Side-chain swaps in a nanobody modelled against a glutaredoxin

The starting design is a nanobody that sits against a glutaredoxin from Porcincola intestinalis, gripping mainly a loop with neighboring tyrosines. Every structure and binding effect described here is predicted by computation rather than measured.

Target sequence: MKQVKAFILSGCPYCKKARLAYNELCENNASYREVPVDWILEDQQPDIADQYDYYYTPTMYVDEQKVYESHPGQTYEEIRDEVEKVLKAALA

Starting nanobody: EVQLVESGGGLVQAGGSLRLSCAASGSTSDARYIGWYRQAPGKQRVVVASITLYGKLKYSNSVKGRFTISRDNAKNTVYLQMNSLKPEDTAVYYCWLLSFKSTDYWGQGTQVTVSS

The two are predicted to dock like this:
């Protein structure tokens, strides 16, 4: 099973929405709960975040491959769809 | 509120040099990245170079070794020194700032045209 790294920032509203979407997806599908997800706060762990090539948060990698990088203006539903794609990629 | 104003674009022959400037006004204390994107005709806007609050520099592979980004904190200005210019570098160059709150700001763009 592949590992997810999710890079976030403390003040990022899209990161909050991604966390909520992850919780919703895991409540509705038990297989998603089995995916190991490491939520990395860039503002607390900049040395880890500096090893990865992204700009916008949230950004999610599956086994070191970037699958999703956010942009301003995404709706909750758009973010949920992207988080689900990340979880599906980890289960593949 | 942050405003970004680019200058320094123009027409230059291949092999030549240009220096772009981006003057930032307003508070930049929340700036996580400042840098440059470019958009060639018919293409999507892509990152060229950026500098973090802590001074880390990032370059796209297509410009490494030819372009240099730098920052003058006293003037609140970011520069892009572009050397060994190629026709493929022809684009509108945008100054860009990304905050720690995931808010981005864009300048109006400055045209760079590299003739063969």
């Amino acid at each position: 099973m592949k590992q997810v790294k999710a890079f976030i920032l403390s003040g990022c509203p899209y990161c909050k929405k991604a966390r909520l979407a992850y919780n919703e997806l895991c409540e509705n599908n038990a297989s998603y709960r089995e995916v190991p997800v490491d939520w990395i706060l860039e503002d607390q762990q900049p040395d880890i975040a500096d090893q990865y090539d992204y700009y916008y948060t949230p950004t999610m990698y599956v086994d070191e491959q970037k699958v999703y990088e956010s942009h301003p203006g995404q709706t909750y539903e758009e973010i949920r769809d992207e988080v689900e794609k990340v979880l599906k990629a980890a289960l593949a | 509120e942050v405003q970004l104003v680019e200058s320094g674009g123009g027409l230059v022959q291949a092999g030549g040099s240009l220096r772009l400037s981006c003057a930032a006004s307003g508070s930049t204390s929340d700036a996580r990245y400042i840098g440059w994107y470019r958009q060639a005709p018919g293409k999507q806007r892509v990152v060229v170079a950026s500098i973090t609050l802590y001074g880390k520099l990032k370059y796209s592979n297509s410009v490494k070794g030819r372009f240099t980004i730098s920052r003058d904190n006293a003037k609140n200005t970011v520069y892009l020194q572009m050397n060994s210019l190629k026709p493929e570098d022809t684009a509108v160059y945008y100054c860009w700032l990304l905050s720690f709150k995931s808010t981005d700001y864009w300048g109006q763009g400055t045209q760079v045209t590299v003739s063969s």

Residues are numbered sequentially along each chain, without an antibody numbering scheme. The binder surrounds target Y55 with Y33 from CDR1, framework V47, S50 and K58 from CDR2, and W96 and L98 from CDR3. Its W96, L98 and D104 meet target Y56. Binder R32 and K58 form salt bridges with target E42 and D53, respectively, while binder S102 reaches target Y14 and T57. Each mutant is made from and compared with the working design, the best so far, and every swap is in the binder.

The first mutant combines Y33P and K58R. Both original residues lie against target Y55, and K58 also pairs with target D53 and hydrogen-bonds to the backbone of target Y54. Predicted affinity is far lower, and no reliable pose emerges. Proline could distort CDR1, or arginine could fit poorly in lysine's place, but the effects cannot be separated.

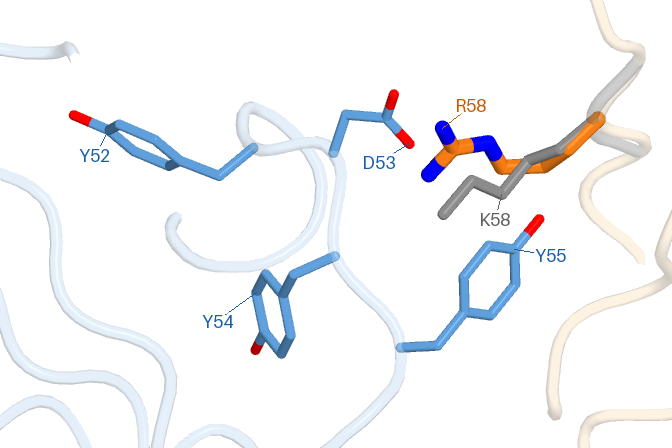
K58R overlaid on the earlier pose near target D53, Y54 and Y55, with the old side chain gray, the new one orange and target residues blue. Only one of the repeated predictions is pictured each time, with dashes for its possible hydrogen bonds; the text follows the consensus of the predictions, so the two can differ.

R32T replaces the arginine that rests on target L9, pairs with target E42 and hydrogen-bonds to the backbone of target Y55. This swap alone is predicted to be strongly deleterious, leaving the binder's placement uncertain. Threonine probably lacks both the reach and the charge for those interactions.

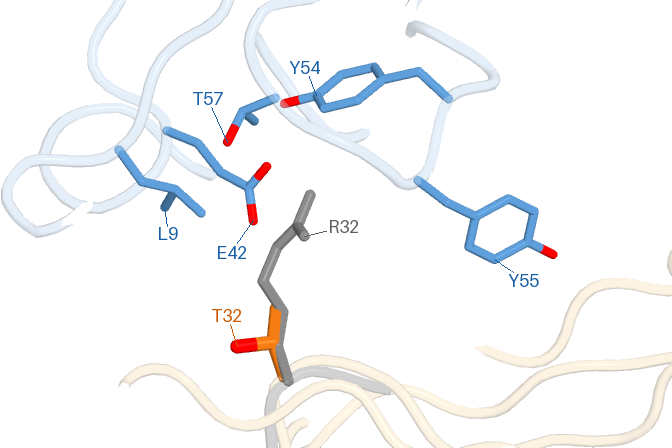
R32T overlaid on the earlier pose near target L9, E42 and Y55.

D104E lengthens the acid that hydrogen-bonds to target Y56 and packs against it and target P72. Computed binding goes down sharply, with no dependable pose to inspect. The charge is unchanged, so the extra length may be awkward in this particular sequence background.

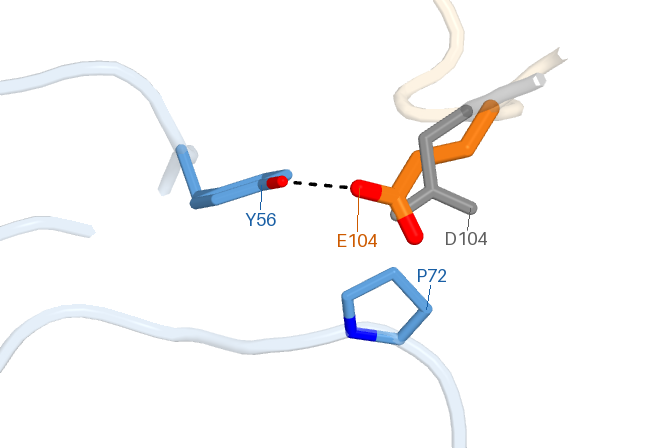
D104E beside target Y56 and P72.

S102G and D104N come together in CDR3. S102 touches target Y14 and hydrogen-bonds to target T57, while D104 holds target Y56 and P72. The mutant is predicted to bind much worse and has no well-defined pose. Losing the hydroxyl, the negative charge or both could be responsible.

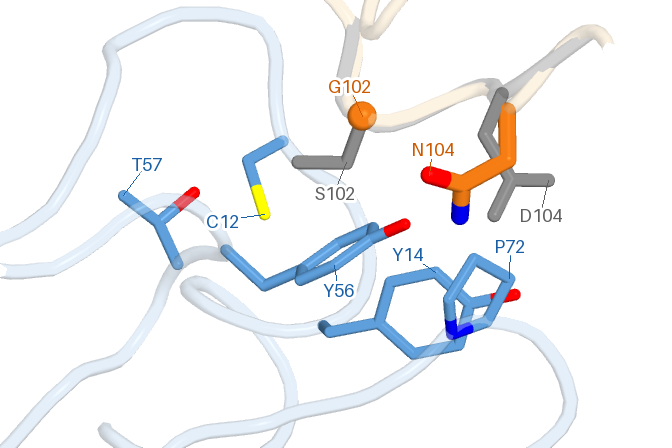
S102G and D104N overlaid on the earlier pose near target Y14, Y56, T57 and P72.

K58Y and L98P replace the lysine spanning target D53 to Y55 and the leucine lying against target Y55 and Y56. Predicted affinity decreases greatly, and the complex cannot be modelled with confidence. Tyrosine cannot make the salt bridge, and proline may bend CDR3, so either is suspect.

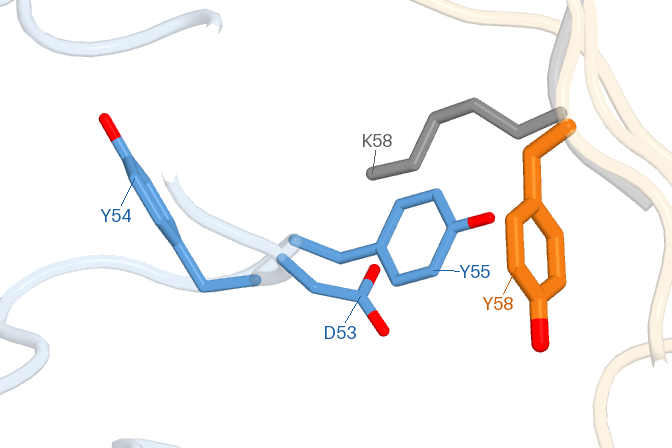
K58Y overlaid on the earlier pose near target D53, Y54 and Y55.

Another mutant carries Y33F, L98F and F100Y. Y33 contacts target Y55, L98 contacts target Y55 and Y56, and F100 only grazes target L9. Predicted affinity is much lower, again without a trustworthy pose. A larger ring at 98 might crowd the target tyrosines, though no swap is isolated.

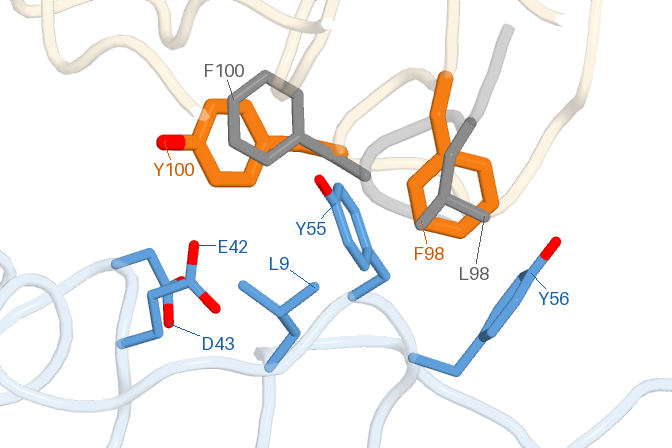
L98F and F100Y near target L9, Y55 and Y56.

Y54R changes the binder's own Y54, a CDR2 residue with no persistent target contact. The swap is predicted to be neutral. Arginine finds no steady partner either, which probably explains the indifference, and the working design is still the starting sequence.

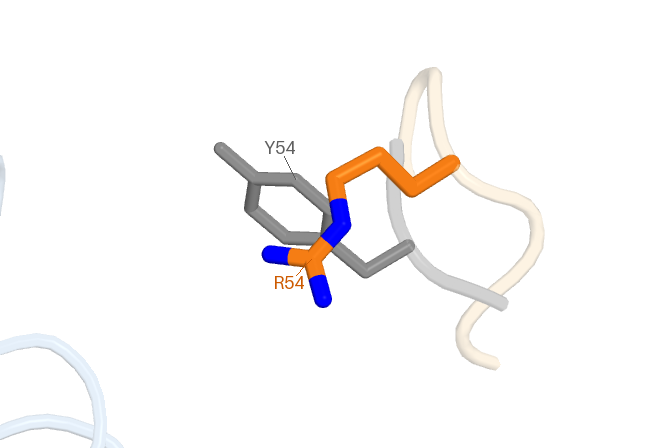
Y54R, with no target residue near enough to be drawn.

Y54R is then paired with K101R, which replaces a CDR3 lysine that brushes target G11 and P13. Predicted affinity increases, and both swaps enter the working design. R54 still has no steady partner and R101 makes the same faint contacts, so the interface does not explain the gain. Since Y54R alone is predicted to be neutral, K101R seems to contribute, by itself or in combination.

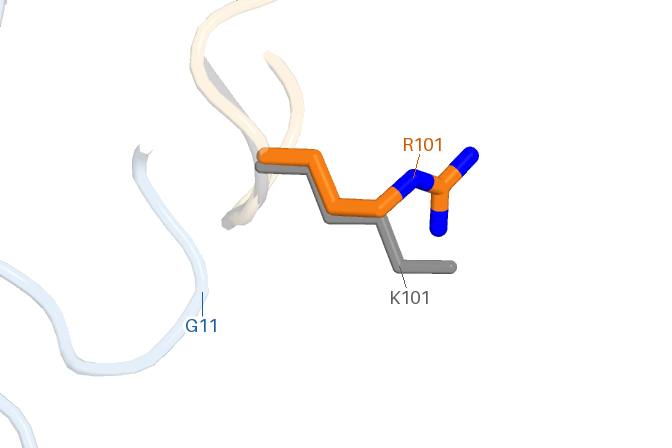
K101R beside target G11.

Y33H puts a smaller ring in place of the tyrosine packed against target Y55. Computed binding goes up, and the swap is carried forward. Histidine maintains that packing, while binder S50 loses its hydrogen bond and packing with target Y55. The compact, polar ring may let the target tyrosine settle more comfortably, and the S50 contacts appear dispensable.

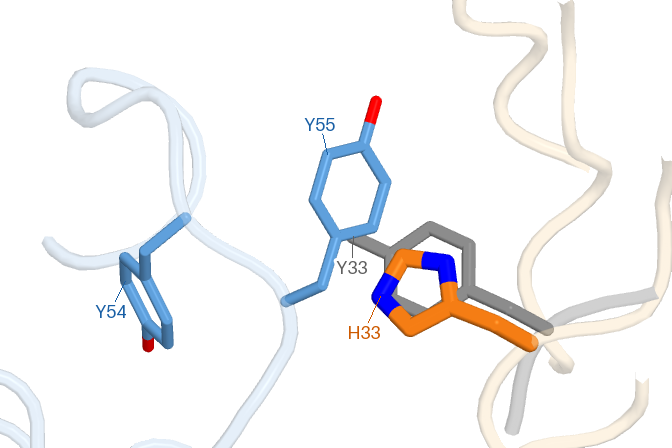
Y33H beside target Y54 and Y55.

T52S, at a CDR2 position without steady contact, accompanies D104E at the acid facing target Y56 and P72. Predicted affinity is about the same, and neither swap is kept. E104 preserves the aspartate's contacts. Binder S50 regains target Y55 and binder R54 pairs with target E42, but binder W96 loses its hydrogen bond to target Y56, so the changes may cancel. Glutamate's earlier penalty evidently depends on the surrounding sequence.

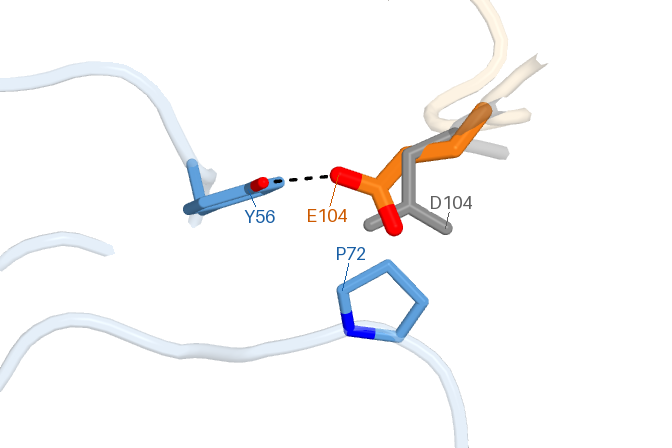
D104E next to target Y56 and P72.

H33F, L98S and F100W alter the histidine on target Y55, the leucine on target Y55 and Y56, and the phenylalanine that now packs against target L9. The combination is predicted to be strongly deleterious, and no convincing pose remains. Serine gives up hydrophobic surface while both new rings add bulk, and any of these could matter.

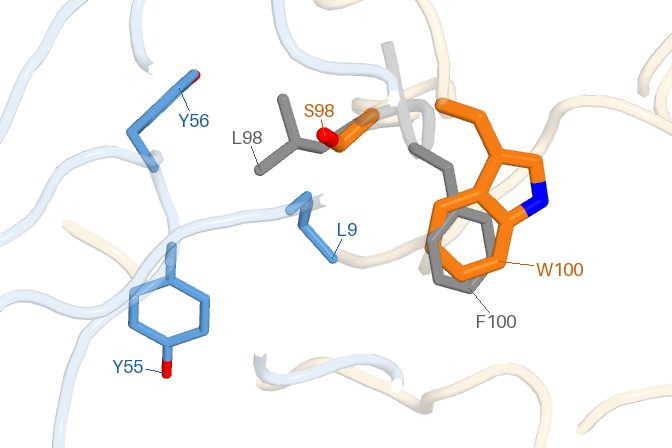
F100W and L98S overlaid on the earlier pose near target L9, Y55 and Y56.

A31V in CDR1 and L57I in CDR2 change residues that make no lasting contact with the target. This mutant is predicted to bind worse. Neither new residue gains a partner, although binder S102 picks up target C12. The contacts do not account for the decline; branching close to the backbone might disturb the loops.

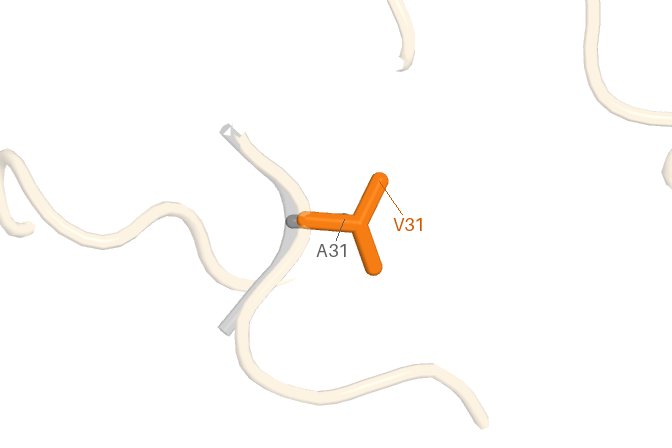
A31V, with no target residue within drawing range.

S99N, T103V and D104E all fall in CDR3. S99 and T103 have no steady contacts, whereas D104 engages target Y56 and P72. Predicted affinity is higher, and all three join the working design. N99 and V103 remain without partners, and E104 keeps the acid's contacts. Binder framework Y37 gains a hydrogen bond to target Y56, while binder L98 leaves target Y55. A subtle shift around target Y56 may be the benefit, but no single swap can be credited.

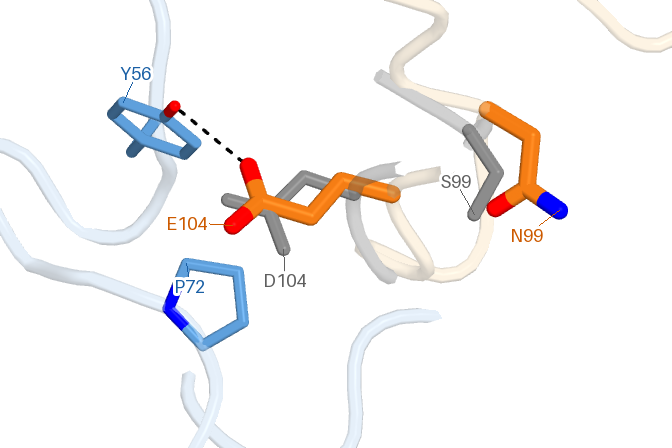
D104E and S99N, with target Y56 and P72.

L98F and F100Y enlarge the residues resting on target Y56 and L9, respectively. Computed binding goes down steeply. Both new rings keep those partners, but binder S102 loses its hydrogen bond to target T57. Added bulk at either position may nudge CDR3 out of place.

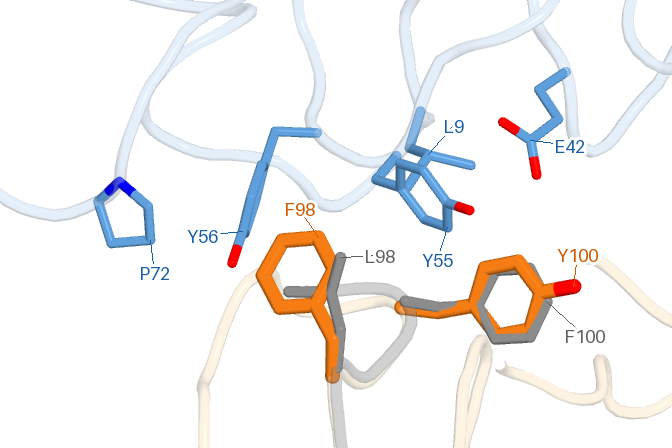
F100Y and L98F near target L9, Y55 and Y56.

R54L, R101N and S102Y are made together. In the working design, R54 now packs against target P46 and forms a salt bridge with target D50. R101 skims target G11, C12 and P13, and S102 contacts target C12, Y14 and T57. Predicted affinity decreases sharply, and the pose becomes unreliable. The lost charges and the bulk at 102 are all possible causes.

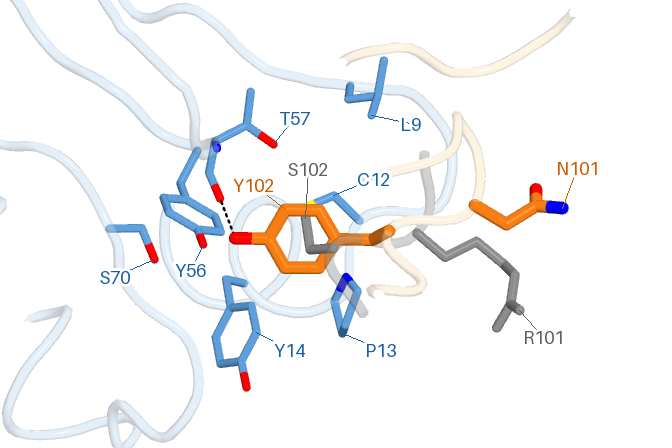
S102Y and R101N near target C12, P13, Y14 and T57.

R101Y by itself replaces the arginine that lightly touches target G11 to P13. Computed binding is essentially unchanged, so arginine stays. Tyrosine packs against target G11, suggesting that this peripheral position can take a large side chain without a positive charge.

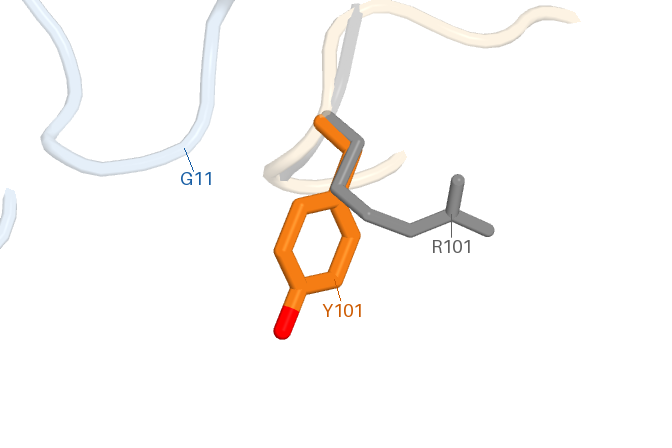
R101Y beside target G11.

S102Y alone enlarges the serine that nestles against target C12 and Y14 and hydrogen-bonds to target T57. The mutant is predicted to bind far worse. Tyrosine touches target C12, Y14, Y56 and T57 and hydrogen-bonds to the T57 backbone. However, binder K58 loses its salt bridge with target D53, and binder W96 no longer packs against target Y56. The ring probably wedges the partners apart, so richer local contact comes at a cost elsewhere.

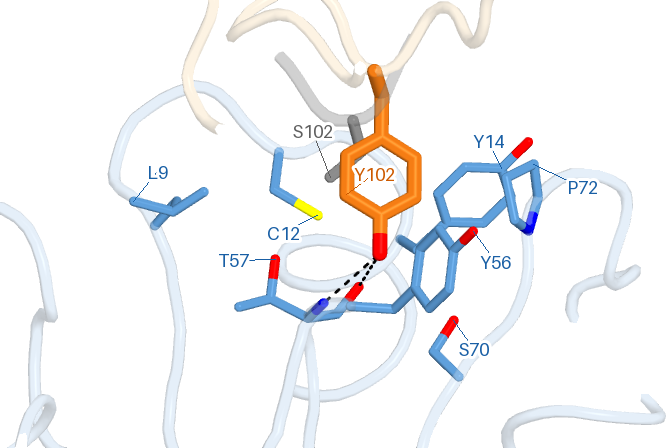
S102Y among target C12, Y14, Y56 and T57.

S102G removes that same serine side chain from beside target C12, Y14 and T57. Predicted affinity is far lower. Glycine makes no steady contact, and binder W96 again loses its packing against target Y56. Taken with the tyrosine result, this suggests a snug site suited to a small hydrogen-bonding side chain.

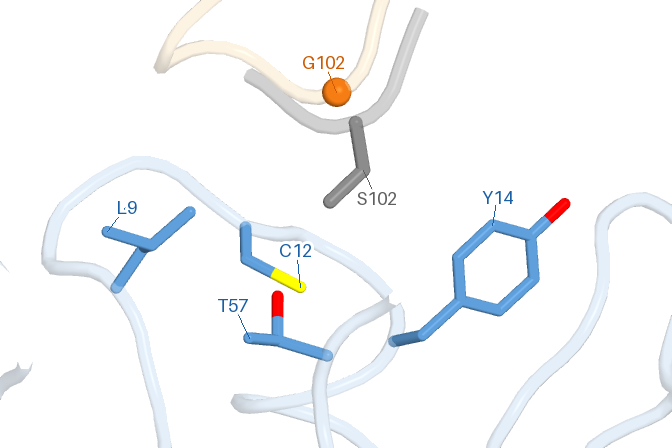
S102G near target C12, Y14 and T57.

K58R, S102G and E104N change the lysine along target D53 to Y55, the serine by target C12, Y14 and T57, and the glutamate on target Y56 and P72. Computed binding goes down heavily, with no credible pose. S102G is strongly deleterious in the predictions even alone, so this says little about the other two swaps.

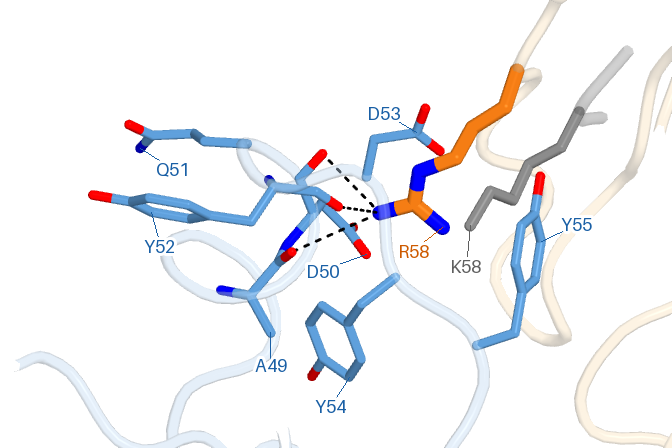
K58R near target D50, D53, Y54 and Y55.

The best design overall carries Y33H, Y54R, S99N, K101R, T103V and D104E. It is predicted to bind far better than the starting design, and its interface is modelled with confidence.

Final nanobody: EVQLVESGGGLVQAGGSLRLSCAASGSTSDARHIGWYRQAPGKQRVVVASITLRGKLKYSNSVKGRFTISRDNAKNTVYLQMNSLKPEDTAVYYCWLLNFRSVEYWGQGTQVTVSS

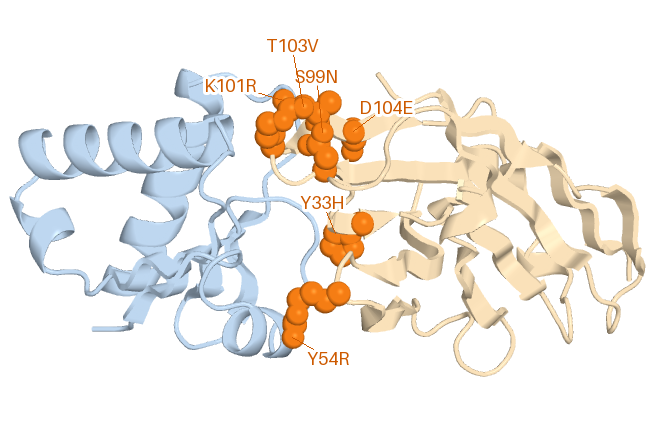
The whole final complex, with the target pale blue, the binder pale orange and side chains that differ from the start as orange spheres.

The predictions favor a binder that encloses target Y55 and Y56 with both packing and hydrogen bonds. Binder H33, V47, K58 and W96 surround target Y55, with histidine preferred to tyrosine at 33. Binder W96, L98 and E104 pack against target Y56, while binder Y37, W96 and E104 hydrogen-bond to it. Position 104 appears to suit an acid, with the acceptable length depending on the rest of the sequence.

Around this core, the predictions favor long, positive side chains facing the target's acids: binder R32 at target E42, K58 at target D53 and R54 at target D50, which binder K56 also contacts. The evidence is clearest for R32, since K58 is only changed alongside other residues and Y54R alone is predicted to be neutral. Binder F100 supplies hydrophobic cover for target L9, and position 102 needs to be small and polar, like serine, to fit by target C12, Y14 and T57. Position 101 is more forgiving.

The predictions argue against shortening R32 to threonine and against either glycine or a bulky ring at 102. They also counsel caution with proline at interface positions and with replacing L98 or enlarging F100, although those changes are only seen in combination.